The target is the lichenan-specific phosphotransferase enzyme IIA component from Bacillota, and the binder is a helical miniprotein of 91 residues.

Target sequence: MSIETISMQLIVNSGDAKSQAMEAIQSAKNGKIAEARAQIDKAGEYLTEAHRFQTEIIQEEADGNIKNMSVLLAHAQDHLMSAIMIIDIAKEFIDLYEKFFKNKEEGK

Starting binder: SKEEALRLLDEIDRQGRALLAAIKAATAAGDNDPASDAYWAFMLIELIRKAFTALEQAEEVGDEEVWDRLEKVMGLLVDVAWRYYERRRAQ

This is the structural model for those sequences.
């Protein structure tokens, strides 16, 4: 698999992870906390795939097979880091809405 | 606290506007990969909008724990915006 293909797979899986995390926030806002957490689990699966492609890049670099680092590769790694951060934010949104709706149930 | 969450929200709004302006300027000059930067900027803006929505809901029903959790969300958003901004400036 070429470095370009690995980079695109990293970007795609990171993007899918981010999309699931954003959907989880919306589910939590609507009171669907269990659905939101399932969507975060799915985001984690996409993140695991993105990490696998990053590991391939690290192995190719260690083997001396990376001839030219591209702007695409740098952006692919940015996408992975942003996906990690967005998932963390989404988890905090879920905790916030879980408490918010619990307060409403108790008449607070 | 509510006060701290509101201060962080002001910072996030300022950072988000500055980031968007920088992306627009770089795109107009032809200096970047606009698809990647634009996508990231729109994701951050959507998170900021969701944070504003959560703020409005916290004012209706929130207690100290809801405000503390909102503050944590805001703090993470500041960290994300700042890390992206710093990376762009270092390039």
């Amino acid at each position: 698999m070429s470095i370009e293909t690995i980079s695109m797979q990293l970007i795609v899986n990171s993007g899918d992870a981010k999309s699931q995390a954003m959907e989880a926030i919306q589910s939590a806002k609507n009171g669907k906390i269990a659905e939101a957490r399932a969507q975060i689990d799915k985001a984690g699966e996409y993140l695991t795939e993105a990490h696998r492609f990053q590991t391939e890049i690290i192995q190719e670099e260690a083997d001396g097979n990376i001839k030219n680092m591209s702007v695409l590769l740098a952006h692919a790694q940015d996408h992975l880091m942003s996906a990690i951060m967005i998932i963390d934010i989404a988890k905090e949104f879920i905790d916030l809405y879980e408490k918010f709706f619990k307060n409403k149930e108790e008449g607070k | 606290s509510k006060e701290e969450a509101l201060r962080l929200l002001d910072e996030i709004d300022r950072q988000g506007r500055a980031l968007l302006a920088a992306i627009k300027a770089a795109t107009a000059a032809g200096d970047n990969d606009p698809a990647s930067d634009a996508y990231w900027a729109f994701m951050l803006i959507e998170l900021i909008r969701k944070a504003f929505t959560a703020l409005e809901q916290a004012e209706e029903v929130g207690d100290e724990e809801v405000w503390d959790r909102l503050e944590k969300v805001m703090g993470l958003l500041v960290d994300v915006a700042w890390r992206y901004y710093e990376r762009r400036r270092a390039q």

The target's site is helical. Met22, Ile25, Met85, Ile86, Ile89, Phe93, Leu96, Tyr97 and Phe100 form a largely hydrophobic strip, bordered by polar residues including His75, Asp78, His79, Asp88, Glu92 and Lys99. The binder meets it with its second and third helices. All structures and outcomes here are computed, with nothing measured in a laboratory.

## Round 1

With A51W/Q57R/V80L applied, predicted binding is reduced relative to the starting design. The binder docks differently, with Trp51 against the target's Leu96 and Phe100. Arg57 loses glutamine's hold on target Tyr97 and Phe100, and Leu80 leaves target Met85 and Ile89. The start remains the current lead.

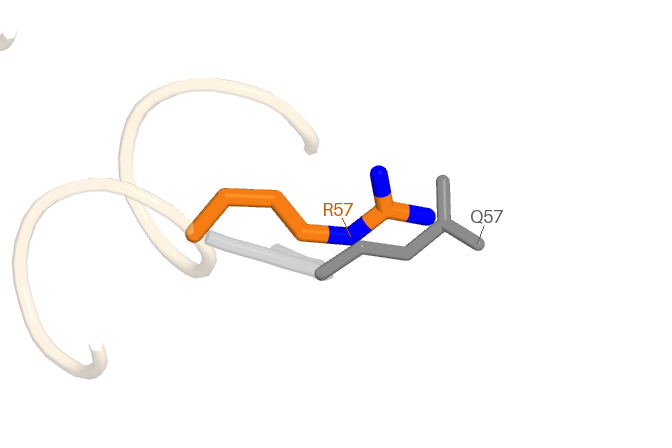
Q57R, with the old binder overlaid on the new pose and no target residue near enough to draw; close-ups show old side chains gray, new ones orange and target residues blue. Only one of the repeated predictions is pictured each time, with dashes for its possible hydrogen bonds; a bond that most other predictions lack is treated as absent in the text.

## Round 2

Per the model, D13E/S36D probably leaves recognition intact. Position 13 stays outside the interface. Ser36 hydrogen-bonds to the target's His79, and aspartate reaches His75 too, but packing against target Leu96 and Tyr97 loosens. Neither substitution is kept.

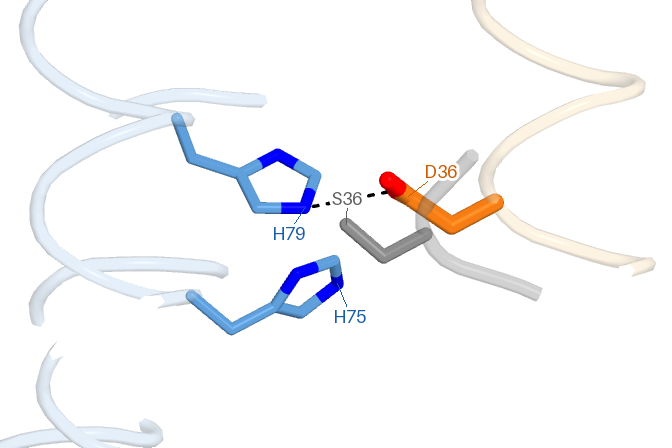
S36D beside target His75 and His79.

## Round 3

Carrying Y39W/E46I/L77E, the binder is expected to bind far worse than the current lead. No reliable complex emerges. Tyr39 and Glu46 only graze the target, whereas Leu77 rests on its Ile89, so a charge against that hydrophobic surface is a plausible cause.

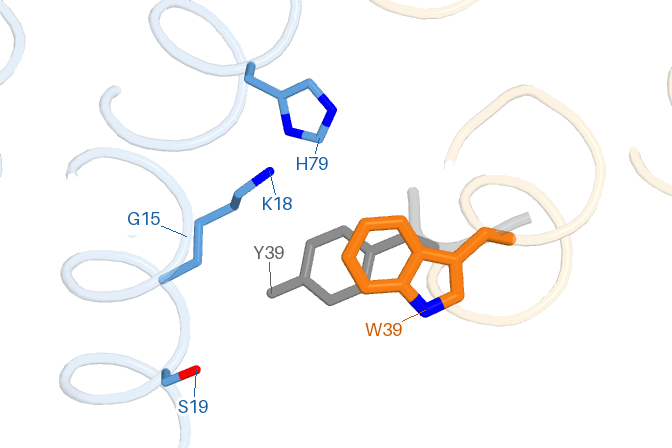
Y39W, overlaid on the earlier pose, near target Gly15, Lys18, Ser19 and His79.

## Round 4

With K50Y/L76F applied, computed binding is reduced. Tyr50 keeps lysine's contacts with the target's Met22, Ile25, Gln26 and Phe93 and adds Lys29, while Phe76 keeps leucine's partners. Binder Ala54 leaves target Leu96, but the contacts do not clearly explain the decline.

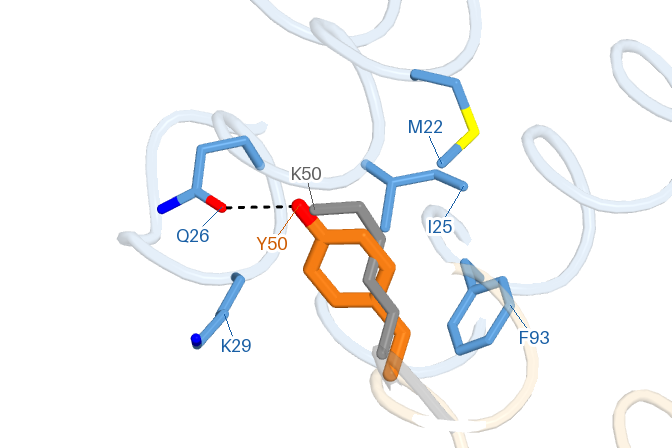
K50Y among target Met22, Ile25, Gln26, Lys29 and Phe93.

## Round 5

The model suggests that T53Q/V66W/V80F preserves recognition. Gln53 settles against the target's Lys29, Trp66 extends from its Lys99 to Leu96 and Phe100, and Phe80 adds its Ser82 and Ile86. Losses at binder Met43, Ala54 and Gln57 may offset the wider coverage. The lead is unchanged.

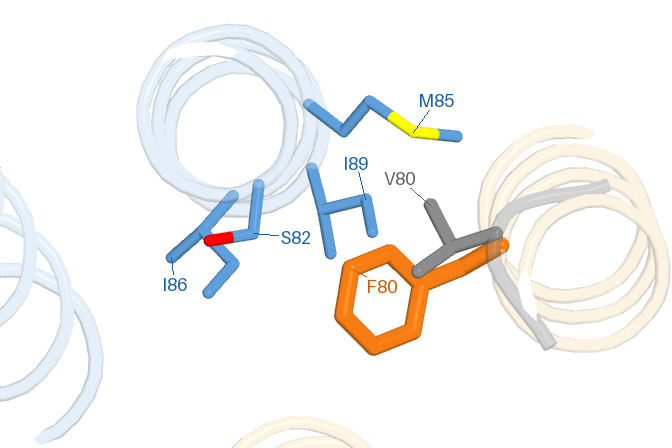
V80F with target Ser82, Met85, Ile86 and Ile89.

## Round 6

Carrying Q57A/A81F, the binder is predicted to bind better than the current lead. Ala57 gives up a hydrogen bond to the target's Tyr97 but still touches Phe100, and position 81 has no stable contact before or after. Binder Ala54 gains target Phe93, and binder Glu60 gains Phe100 and Lys104. Perhaps alanine lets the helix settle closer, though neither substitution is isolated. This becomes the lead.

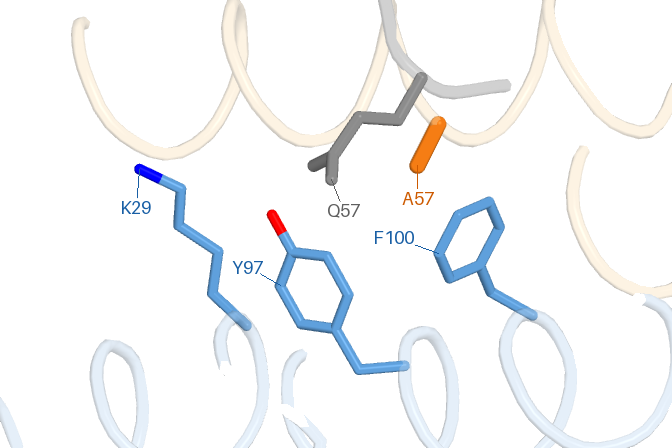
Q57A near target Lys29, Tyr97 and Phe100.

## Round 7

With S36D/E65Q/R87K applied, binding is predicted to weaken. Asp36 bonds to the target's His75 and His79, and Lys87 preserves the salt bridge to its Asp78. Gln65 trades a salt bridge with target Lys99 for a neutral hydrogen bond, which may be the cost.

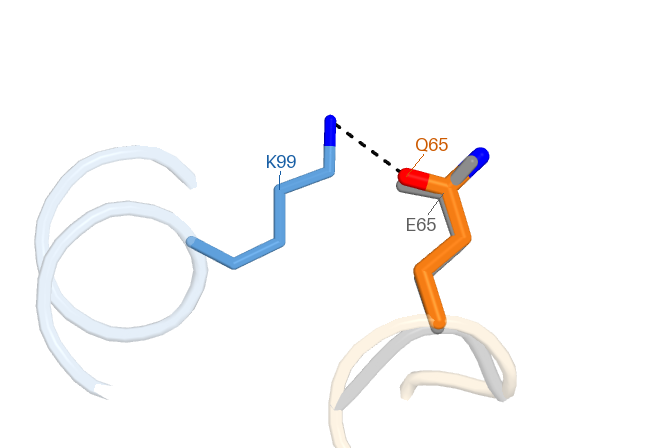
E65Q beside target Lys99.

## Round 8

Per the model, T53E/A54L probably impairs recognition severely. The binder cannot be placed with confidence. In the lead, Thr53 touches the target's Lys29 and Ala54 nestles against its Phe93 and Leu96, where leucine may simply not fit.

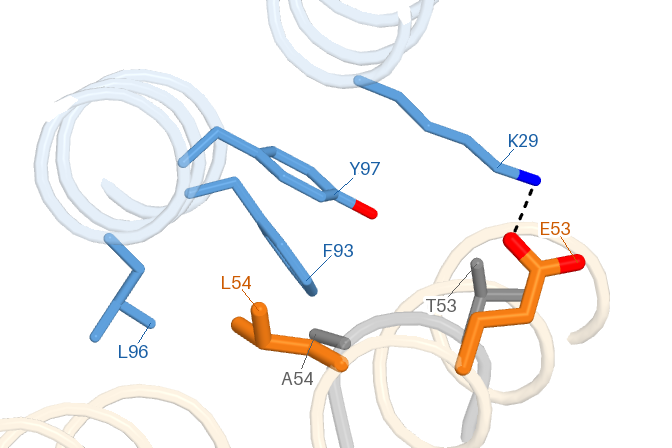
T53E and A54L with target Lys29, Phe93, Leu96 and Tyr97.

## Round 9

Carrying D37E/L47H, the binder is expected to bind like the current lead. The pose shifts, and position 37, previously unengaged, forms a salt bridge with the target's Lys18 and hydrogen bonds with its His79 and Ser82. Position 47 moves from target Met22 and Ile89 to Ile25 and Phe93. Neither substitution is kept.

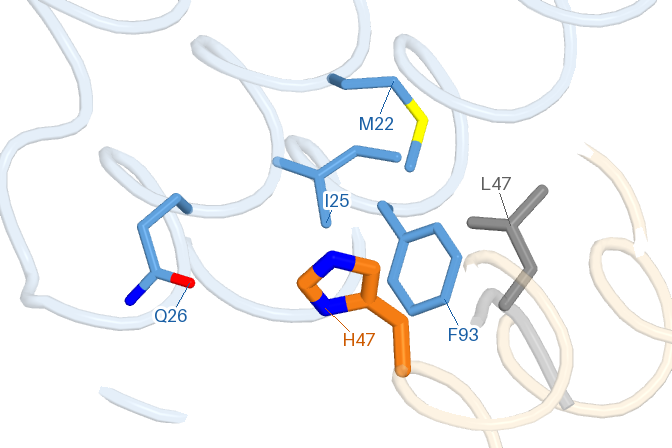
L47H, with the old binder overlaid on the new pose, near target Met22, Ile25, Gln26 and Phe93.

## Round 10

With V66G/V73K/Y84Q applied, predicted binding is enhanced. In a shifted pose, Gly66 largely gives up valine's contacts with the target's Leu96 and Lys99, and Gln84 newly meets its Asp78. Where Val73 touched target Glu92 and Phe93, lysine lies along Ile89 and forms salt bridges with Asp88 and Glu92. Its nonpolar stem and charged tip suit this boundary, although all three substitutions share the credit. This becomes the lead.

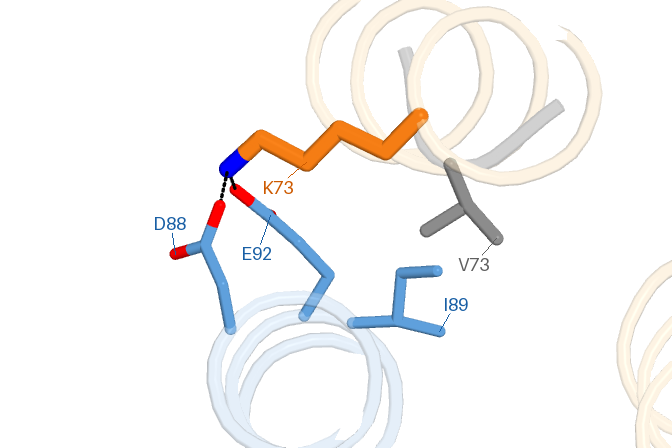
V73K, with the old binder overlaid on the new pose, beside target Asp88, Ile89 and Glu92.

## Round 11

The model suggests that L47V/L77K badly impairs recognition. No dependable pose is found. Leu47 covers the target's Met22, Ile89 and Phe93, and Leu77 its Met85, Ile86 and Ile89. Shortening one and charging the other probably disrupts this hydrophobic center.

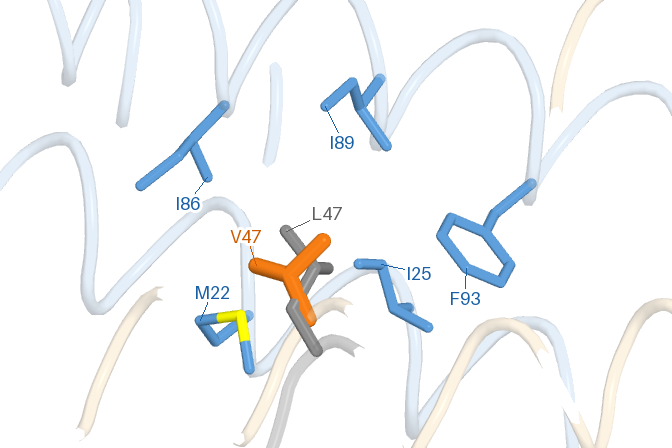
L47V among target Met22, Ile25, Ile86, Ile89 and Phe93.

## Round 12

Carrying E46Y/E60D/Q91N, the binder is predicted to bind far worse than the current lead. Its placement becomes uncertain. Glu46 lies against the target's Met22 and Glu60 against its Phe100, while Gln91 only brushes its Val71. These contacts do not explain so large a drop.

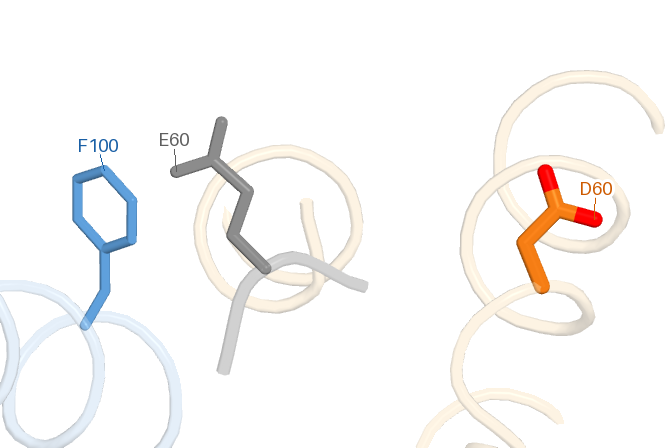
E60D, overlaid on the earlier pose, beside target Phe100.

## Round 13

With K73M/R88Q applied, computed binding is sharply reduced. Met73 touches the target's Ile89 and Phe93 but cannot form salt bridges with its Asp88 and Glu92. Gln88 loses arginine's hydrogen bond to target His75 and salt bridge to Asp78. Together, the changes suggest that these acidic residues need positive partners.

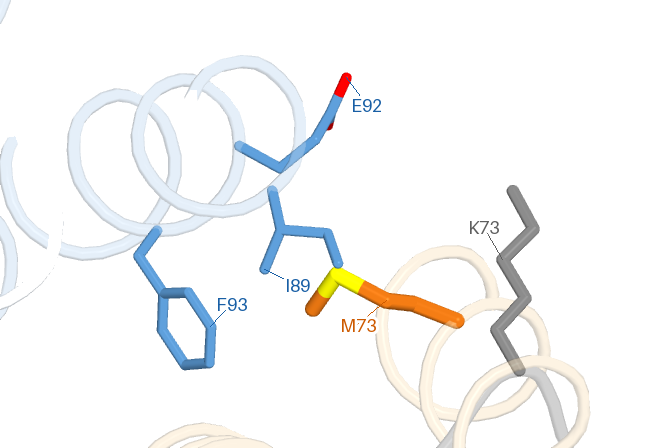
K73M, with the old binder overlaid on the new pose, near target Ile89, Glu92 and Phe93.

## Round 14

Per the model, A58L/R87K/R88L probably damages recognition greatly. No convincing complex forms. Leucine may crowd the target's Leu96, which Ala58 touches. Binder Arg87 and Arg88 pair with target Asp78, and although lysine retains the charge at 87, leucine removes it at 88.

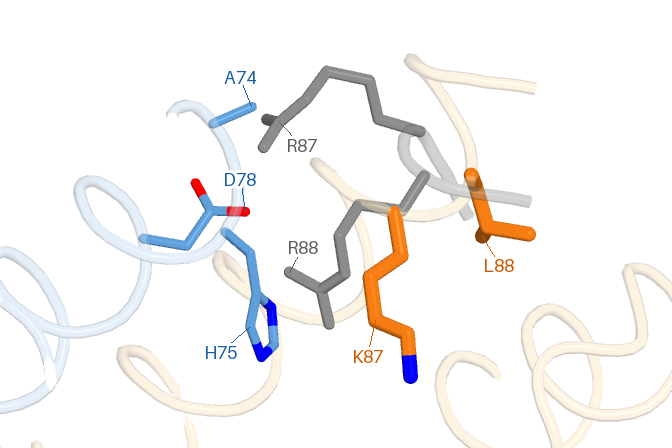
R87K and R88L, overlaid on the earlier pose, near target Ala74, His75 and Asp78.

## Round 15

Carrying L47M/A58T/L70E, the binder is expected to bind far worse than the current lead. The pose is unresolved. Positions 47 and 58 both face the hydrophobic strip, but the likeliest problem is Glu70, which replaces a leucine lying against the target's Phe93 and like-charged Glu92.

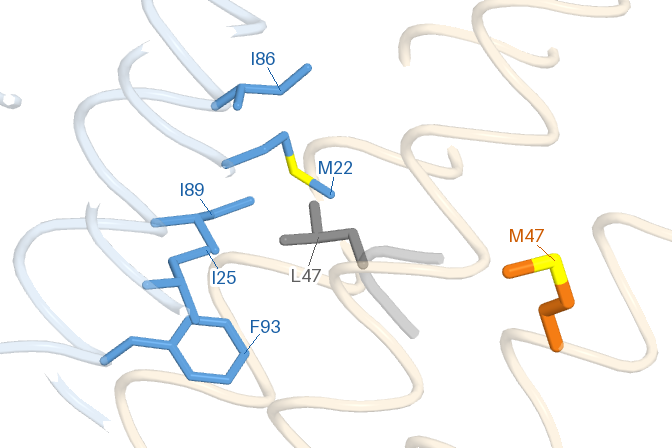
L47M, overlaid on the earlier pose, among target Met22, Ile25, Ile86, Ile89 and Phe93.

## Round 16

With L47A/Q84R/Q91W applied, predicted binding falls steeply. No trustworthy pose remains. Alanine probably leaves a gap where Leu47 meets the target's Met22, Ile89 and Phe93. The added bulk at 84, beside target Asp78, or at the binder's tip could also contribute.

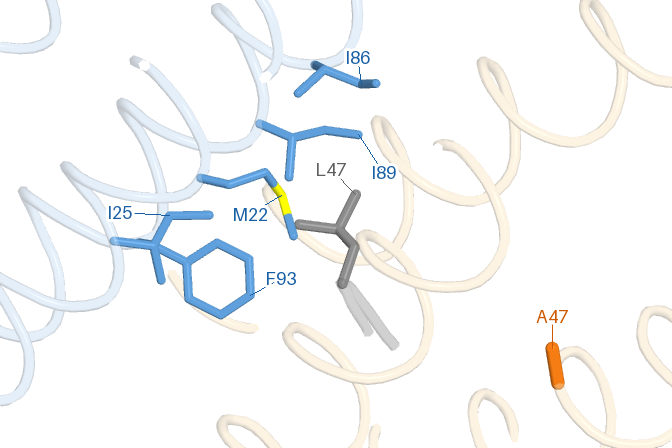
L47A, overlaid on the earlier pose, among target Met22, Ile25, Ile86, Ile89 and Phe93.

## Round 17

Per the model, S36D/M74L probably enhances recognition. Asp36 keeps serine's hydrogen bonds to the target's His75 and His79 and also rests against His75. Leu74 has less contact with target Ile89 than methionine does. Since S36D brings no net gain in rounds 2 and 7, the benefit may depend on Leu74 or on the altered pose. This becomes the lead.

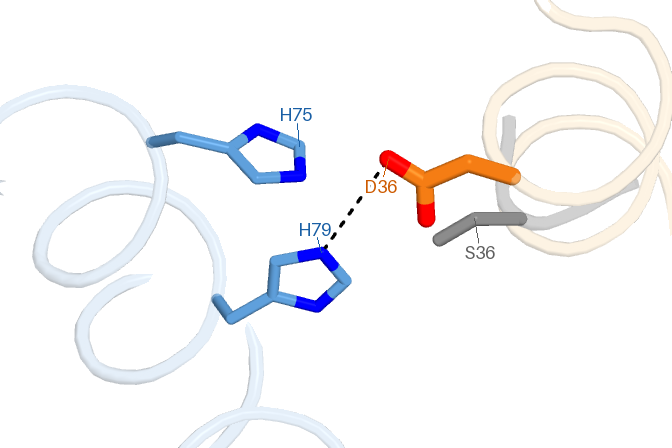
S36D with target His75 and His79.

## Round 18

Carrying K50R/V61P/L77A, the binder is predicted to bind worse than the current lead. Arg50 bonds to the backbone of the target's Met22 but loses its Ile25 and Gln26. Proline, a poor helix former, gives up Val61's contacts with target Lys99, Phe100 and Asn103. Ala77 scarcely reaches the surface that leucine covers.

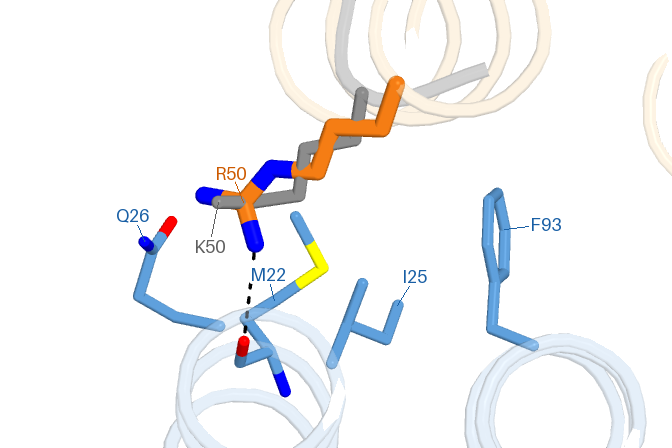
K50R near target Met22, Ile25, Gln26 and Phe93.

## The final design

The best design comes from round 17 and carries S36D/Q57A/V66G/V73K/M74L/A81F/Y84Q. It is predicted to bind far better than the start, through a confidently modelled interface.

Final binder: SKEEALRLLDEIDRQGRALLAAIKAATAAGDNDPADDAYWAFMLIELIRKAFTALEAAEEVGDEEGWDRLEKKLGLLVDVFWRQYERRRAQ

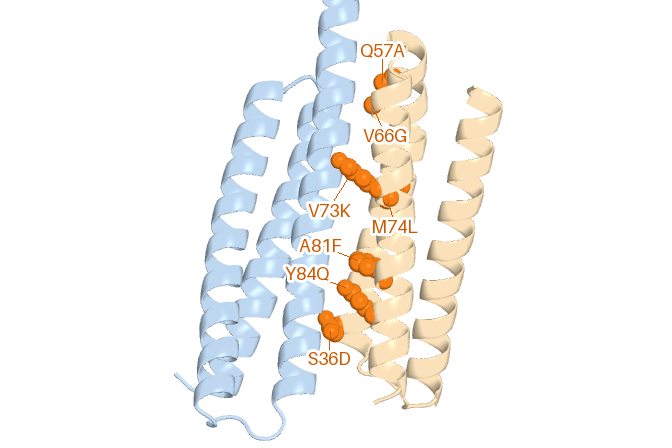
The final complex, with the target pale blue, the binder pale orange and side chains that differ from the start as orange spheres.

The predictions favor a hydrophobic center, with binder Leu47, Leu70 and Leu77 covering the target's Met22, Met85, Ile86, Ile89 and Phe93. Histidine is tolerated at 47 in one shifted pose. Binder Lys50 spans target Met22, Ile25 and Phe93 while bonding to Gln26. Toward target Leu96, Tyr97 and Phe100, the preferred surface is low, with alanines at 54, 57 and 58 followed by Val61.

Around this center, the predictions favor complementary polar groups: binder Lys73 for target Asp88 and Glu92, binder Arg87 and Arg88 for target Asp78, and binder Asp36 for target His75 and His79. They argue against charge at 70 or 77, smaller side chains at 47 or 77, bulk at 54 or 58, proline at 61, and neutralizing 73 and 88. Each of these warnings is an inference from substitutions made in combination.